A binder to this site on the cystatin domain protein of Necator americanus faced a mixed chemical problem: its strands displayed greasy side chains right beside acidic and basic ones, so covering the former meant accommodating the latter. The binder was a nanobody, numbered here sequentially along its chain, as is the target. All structures and binding effects described were computed, not observed.

Target: MPPFVSLLALLCLLTFADSQMPGGLTFLNASDPEIMEKSWKAVSAVNKKLKDGHDLMVPDKVVKAQSQAGTRYIFEIIYGESTCKKEEANTATAAKCPLKPNGHKALYNVELLEKPGEKEQFNAAKITDIPAEEKI

Starting nanobody: EVQLVESGGGLVQPGGSLRLSCAASGRTSSISQVGWFRQAPGQEREFVALIIWSTGSTDYSDSAKGRFTISRDNAKNTVYLQMNSLKPEDTGVYFCAAERLLSTRFDYWGQGTQVTVSS

Predicted starting complex, target first:
């Protein structure tokens, strides 16, 4: 029985897929609820431009998350237009501000710096608009 | 598809400098970030530096901070790694890699360029 390119390749793939990379770069599980919590904390940074033609943009989906040295985080997050107004950013929650079914969506780069003894510092920038699904 | 070609590696004495280049071609509008990684014989591949394509934000490993600078040429789809104050432990094959927008991993890798720091 040939002992396998496929078995050795599988082991190599599992090793690459499962390991944190030396040098401090860590790929995070984008589905981790803590990351969605941080996505909500970034709402004010995402909505800094109050007159962009959309109601309050809130987190829809975390697509990618990574950290460097456990203190700097880089996220790619889809934000979507909600039923709330931008003035409600500081009190917005998923329960208060549901996504509009056909509202605007956009992909954002969200950066978080966590320094010991300091408040979380968020920066956000739109990468691209995402076309809404056509209903009619 | 994105293609990446590294250049600029070589032999240098400790304390010396090298500048690596990573020329990106193909569907470069889909790039989310570009990173430099290195691998010494018998070691795991190690993160060195990254640059976010849309914002130009950069980040570095602890071993690279203060000595290395990642940058992008405004006129070209080329990413650089300026390496100063090189040490023997910086020896290895240096790869550039690109991650696409909405992807969860670096999908495109160059062939690598050898950097050797020795007396």

Each candidate was built on, and compared with, the best design so far, called the template.

The first candidate, Leu101Ile/Ser103Glu/Arg105Trp in CDR3, ranked far better and became the template. Arg105 had found no stable partner, whereas tryptophan lay against the target's Phe27 and Lys64. Ile101 added target Leu107 to the existing Ile127 contact, and Glu103 made a backbone hydrogen bond to Lys64. This comparison alone could not apportion the credit.

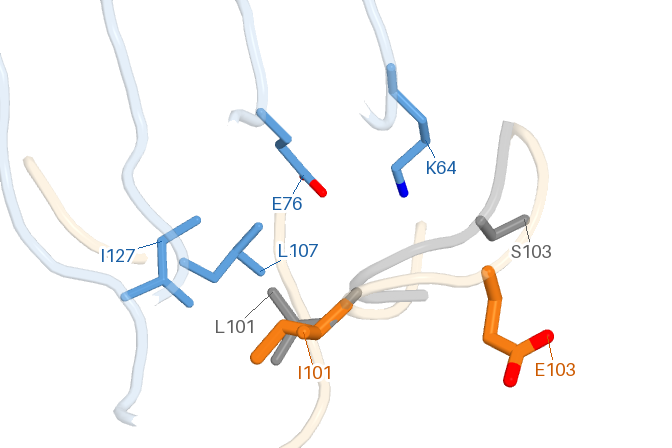
Leu101Ile/Ser103Glu near target Lys64, Glu76, Leu107 and Ile127, with old side chains gray, new ones orange and target residues blue. These views use one predicted model apiece and draw its polar contacts as dashes; the text follows the consensus of the predictions, so the two can differ.

Trp105Arg was predicted to diminish binding sharply. Arginine again lost hold of the target's Phe27 and Lys64. This isolated reversal suggested that the broad indole mattered, plausibly because it covered nonpolar surface without bringing a positive charge near the lysine.

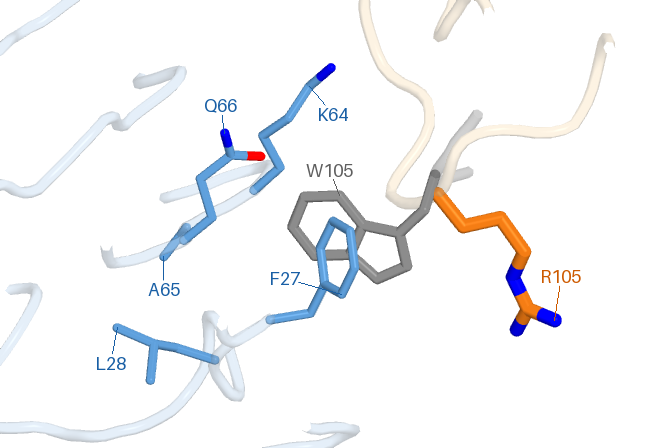
Trp105Arg beside target Phe27, Leu28 and Lys64.

For Thr55Ser/Glu99Leu/Trp105Arg, the predicted effect was strongly negative. Ser55 in CDR2 kept the hydrogen bond to target Glu111, and Leu99 traded a salt bridge with Lys64 for packing against it and Phe27. However, the tryptophan contacts vanished, and the nanobody shifted, pulling its framework off target Pro22.

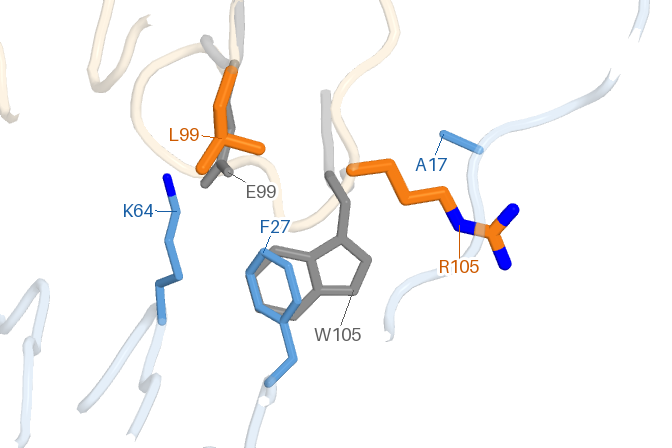
Glu99Leu/Trp105Arg near target Phe27 and Lys64, with the old binder superposed on the new pose.

Thr55Met/Trp105Met ranked much worse, with no reliable binding mode to inspect. Methionine lacked both the hydroxyl that Thr55 offered target Glu111 and the flat ring of Trp105; either loss might have been responsible.

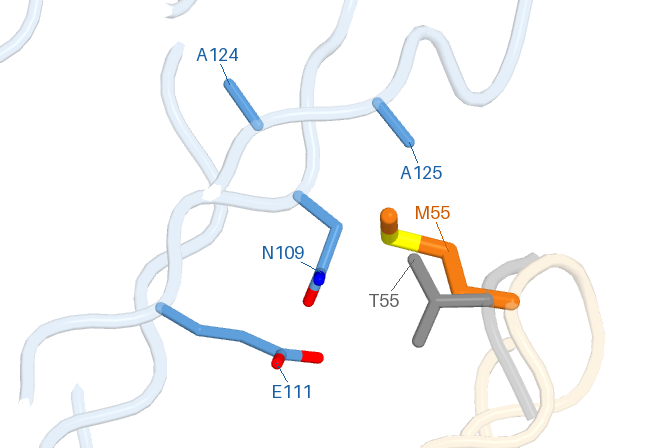
Thr55Met near target Asn109 and Glu111, overlaid on the template's pose.

Glu99His/Glu103Tyr/Phe106Glu was expected to reduce affinity greatly, and its placement was uncertain. The swaps removed two acids near the target's Lys64 and put a charge where Phe106 had touched target Phe27. That last change looked chemically unfavorable, but was not tested alone.

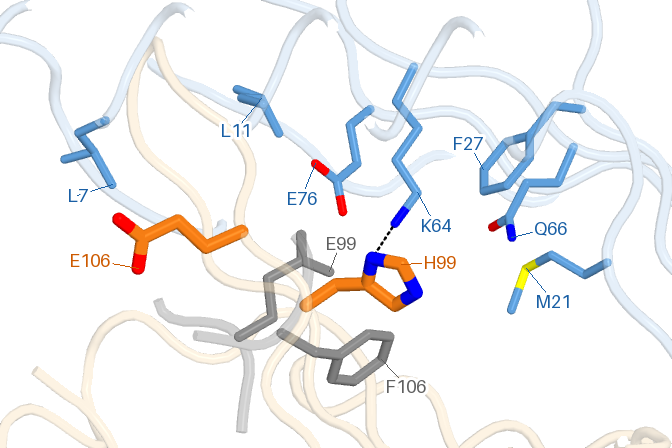
Glu99His/Phe106Glu near target Phe27, Lys64 and Glu76.

Glu99Ser was predicted to boost binding and was carried forward. Glutamate had formed a salt bridge with target Lys64, but had also sat close to the like-charged Glu76. Serine only grazed the lysine, while the binder's Ser32 regained an earlier hydrogen bond to it. Relief from repulsion may have outweighed the lost ion pair.

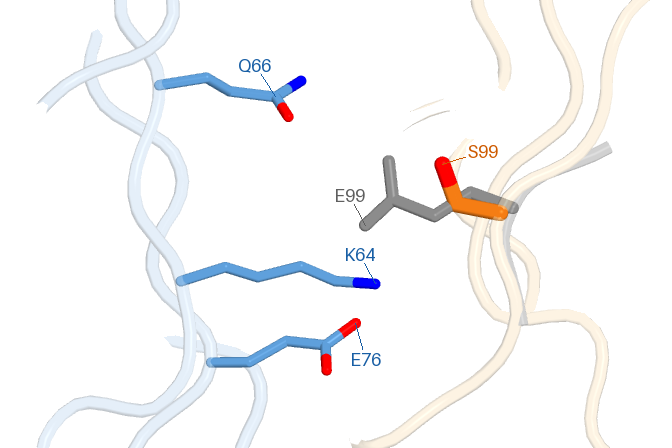
Glu99Ser beside target Lys64, Gln66 and Glu76.

Thr55Asn/Trp105Phe ranked far worse and could not be placed with confidence. In this template, Trp105 touched target Phe27, Leu28, Lys64 and Ala65, and hydrogen-bonded to the Ala65 backbone. Phenylalanine's smaller ring had no such donor, although asparagine might also have disturbed the bond from position 55 to target Glu111.

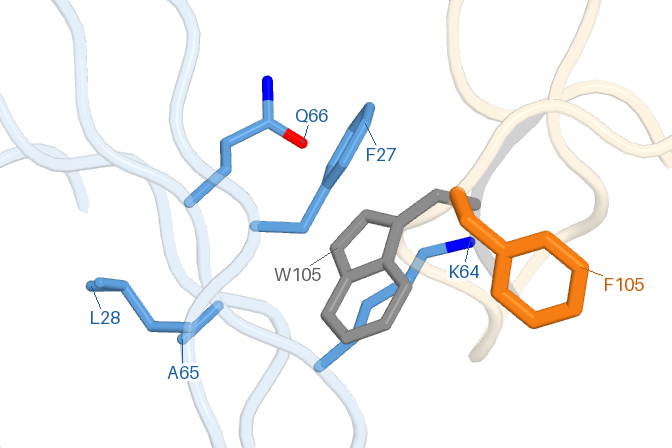
Trp105Phe near target Phe27, Leu28 and Ala65, overlaid on the template's pose.

The predicted effect of Ser32Gln/Ser54His was heavily negative, leaving the pose unresolved. Ser32 in CDR1 had hydrogen-bonded to target Lys64 and Glu76, while Ser54 in CDR2 had skimmed Asn109 and Ile127. Both replacements were larger, so crowding was one possible cause.

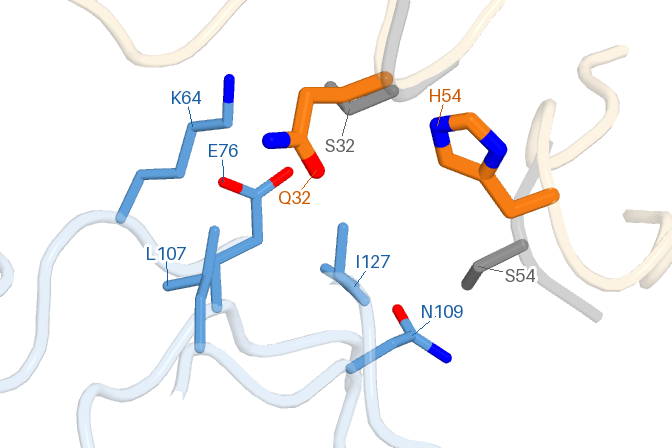
Ser32Gln/Ser54His near target Lys64, Glu76 and Asn109, overlaid on the template's pose.

Gln33Phe/Thr55Asn/Arg100Ile was expected to reduce affinity severely, and no dependable complex emerged. The original residues had hydrogen-bonded to target Gln66, Glu111 and Lys64, respectively. Phenylalanine could not replace the first bond, whereas Arg100's was a backbone interaction and need not have required arginine.

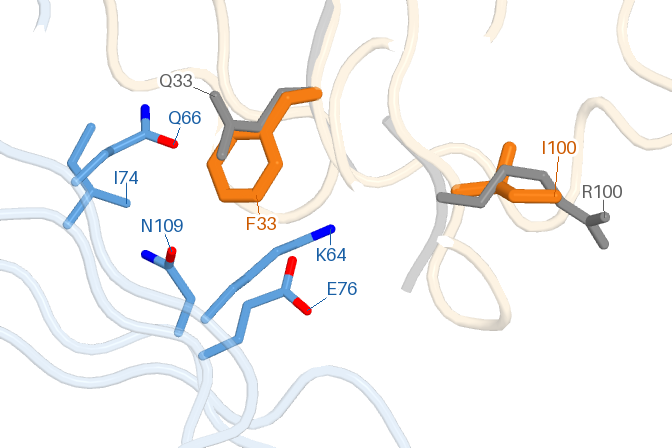
Gln33Phe/Arg100Ile near target Lys64 and Gln66, overlaid on the template's pose.

Leu102Asp, on its own, ranked much worse and yielded no trustworthy pose. Leucine had nestled against the target's Ile78 and Leu107. A carboxylate there would probably have shed water without compensation, and lain near the acidic target residue Glu76.

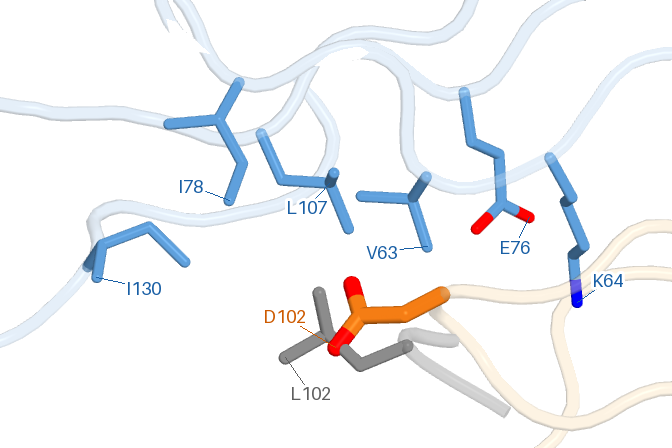
Leu102Asp near target Glu76, Ile78 and Leu107, overlaid on the template's pose.

Asp59Arg/Ser99Asp was expected to enhance affinity and became the new template. Asp59 in CDR2 had paired with target Arg72; arginine instead formed a salt bridge with Glu111 and lay along Ile74 and Arg72, despite the latter's like charge. Asp99 restored the Lys64 salt bridge, and its shorter chain apparently avoided glutamate's close approach to Glu76. The binder's Thr55 also gained contact with target Asn109. The two swaps' contributions could not be separated here.

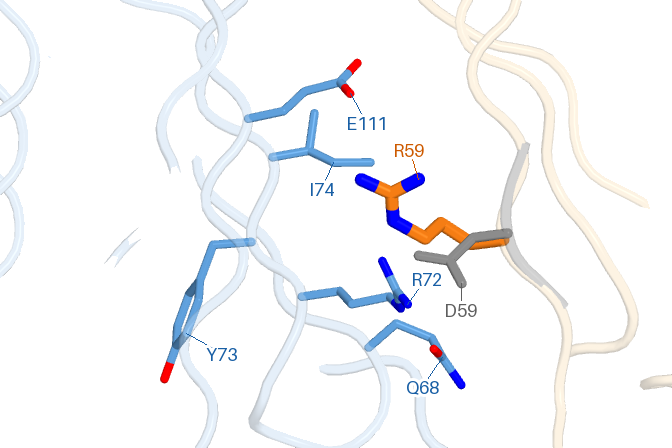
Asp59Arg among target Arg72, Ile74 and Glu111.

Ile101Leu/Trp105Arg/Phe106Tyr was predicted to diminish binding greatly, with no well-defined pose. It altered both aromatic residues touching target Phe27, as well as the isoleucine against Glu76 and Leu107. Given the earlier reversal, losing tryptophan was a likely contributor.

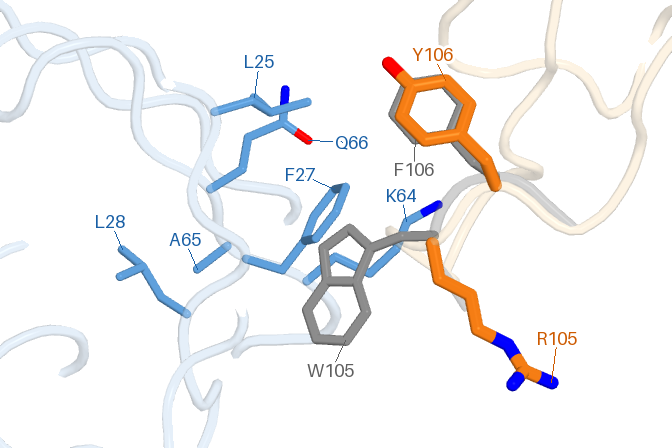
Trp105Arg/Phe106Tyr near target Phe27, Leu28 and Lys64, overlaid on the template's pose.

Ile101Leu alone ranked about the same, and isoleucine stayed. Leucine retained target Leu107 and exchanged Glu76 for Ile127, so either aliphatic shape seemed acceptable at this edge of the hydrophobic patch.

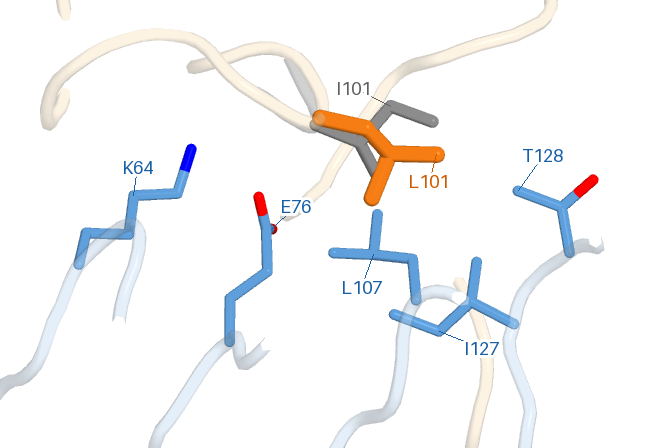
Ile101Leu beside target Glu76, Leu107 and Ile127.

For Arg59Tyr, the predicted effect was large and negative. Tyrosine still covered target Arg72 and Ile74, added Gln68 and removed the like-charge pairing, but offered Glu111 only a neutral hydrogen bond. The binder's Ile101 and Leu102 also lost their contacts with target Glu76. The Glu111 salt bridge thus appeared valuable in this template.

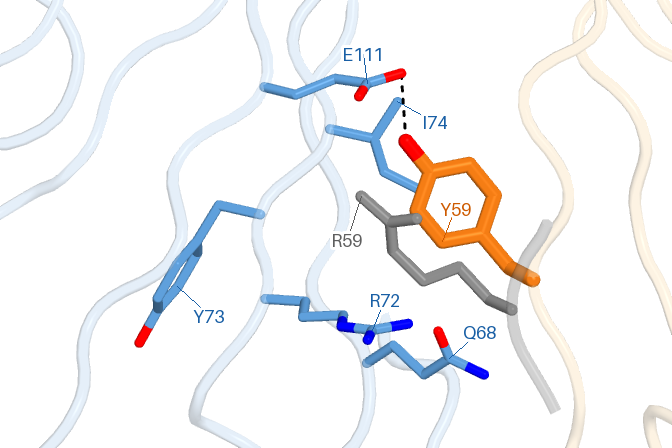
Arg59Tyr among target Gln68, Arg72, Ile74 and Glu111.

Ile52Ser in CDR2 ranked far worse. Isoleucine had rested on target Ile74, while serine made no lasting contact. The binder also lost the Arg59 salt bridge to Glu111 and the Thr55 contact with Asn109, suggesting that this hydrophobic support helped position its neighbors.

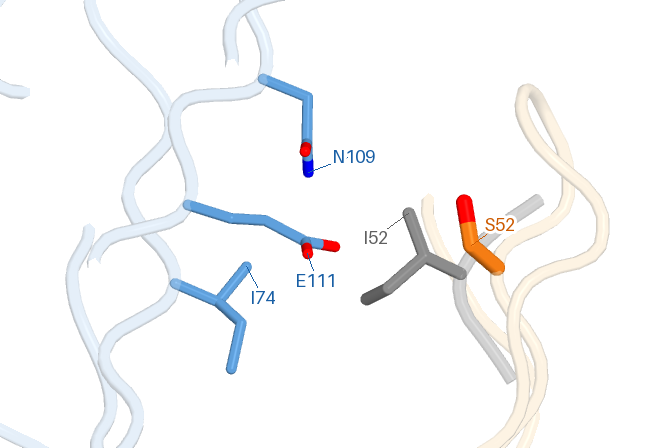
Ile52Ser near target Ile74, Asn109 and Glu111.

Trp105Arg, applied to the current template, was again expected to reduce affinity, though less steeply than before. Arginine gave up the packing against target Phe27, Leu28 and Lys64 and the Ala65 hydrogen bond. More distant contacts slipped too, including that of framework Phe37 with target Leu25.

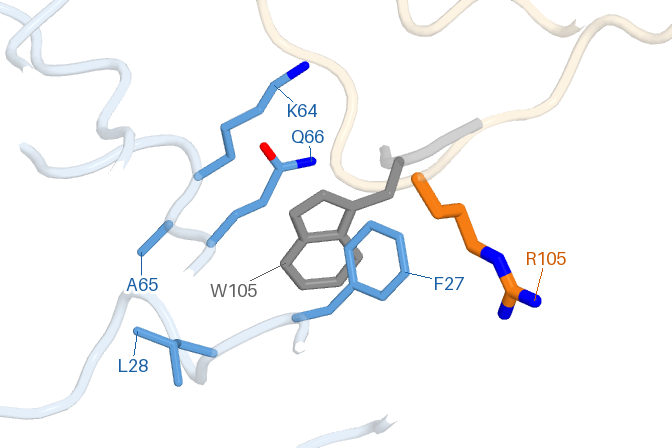
Trp105Arg beside target Phe27, Leu28, Lys64 and Ala65.

Leu102Asn/Trp105Val was predicted to diminish binding drastically, and its docking was indeterminate. Asparagine put a polar amide where leucine had met target Val63, Ile78 and Leu107, while valine had neither the reach nor the donor of tryptophan. Either change could plausibly have caused the decline.

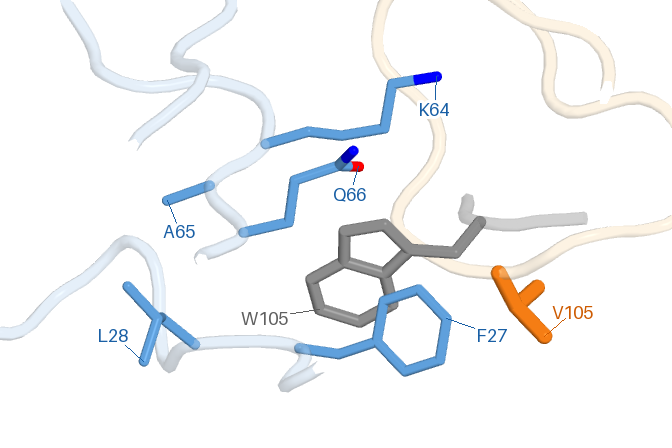
Leu102Asn/Trp105Val, showing the Trp105Val swap near target Phe27, Leu28 and Ala65, overlaid on the template's pose.

The best design overall carried Asp59Arg/Glu99Asp/Leu101Ile/Ser103Glu/Arg105Trp. It ranked far better than the start, with a confidently predicted interface.

Final nanobody: EVQLVESGGGLVQPGGSLRLSCAASGRTSSISQVGWFRQAPGQEREFVALIIWSTGSTRYSDSAKGRFTISRDNAKNTVYLQMNSLKPEDTGVYFCAADRILETWFDYWGQGTQVTVSS

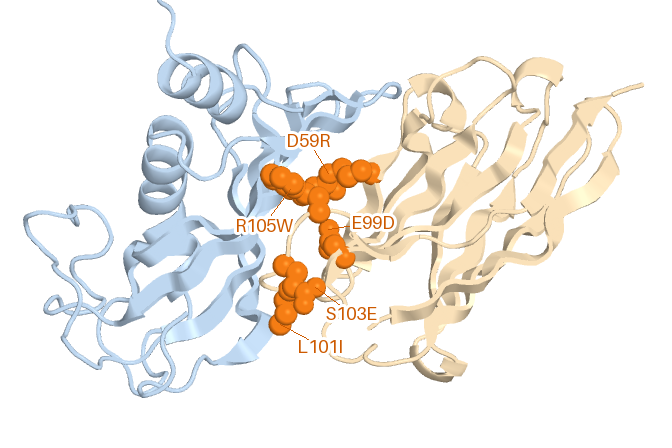
The final complex, target pale blue and binder pale orange, with side chains that differ from the start as orange spheres.

The predictions favored a binder with three hydrophobic supports: Trp105 against the target's Phe27 and Leu28, with a hydrogen bond to Ala65; Leu102 against Val63, Ile78 and Leu107; and Ile52 against Ile74. Position 101 accepted isoleucine or leucine. Among the charges, they favored Arg59 reaching target Glu111, together with a short side chain at 99, aspartate in the best design, facing Lys64 while staying clear of Glu76.

The binder's Ser32, Gln33, Thr55 and Phe106 were changed only in combinations, so their individual importance remained uncertain, and the framework contacts with target Met21 through Leu25 were never directly tested. The clearest things to avoid were arginine at 105, an acid at 102, a small polar residue at 52, tyrosine in place of Arg59 and the longer glutamate at 99.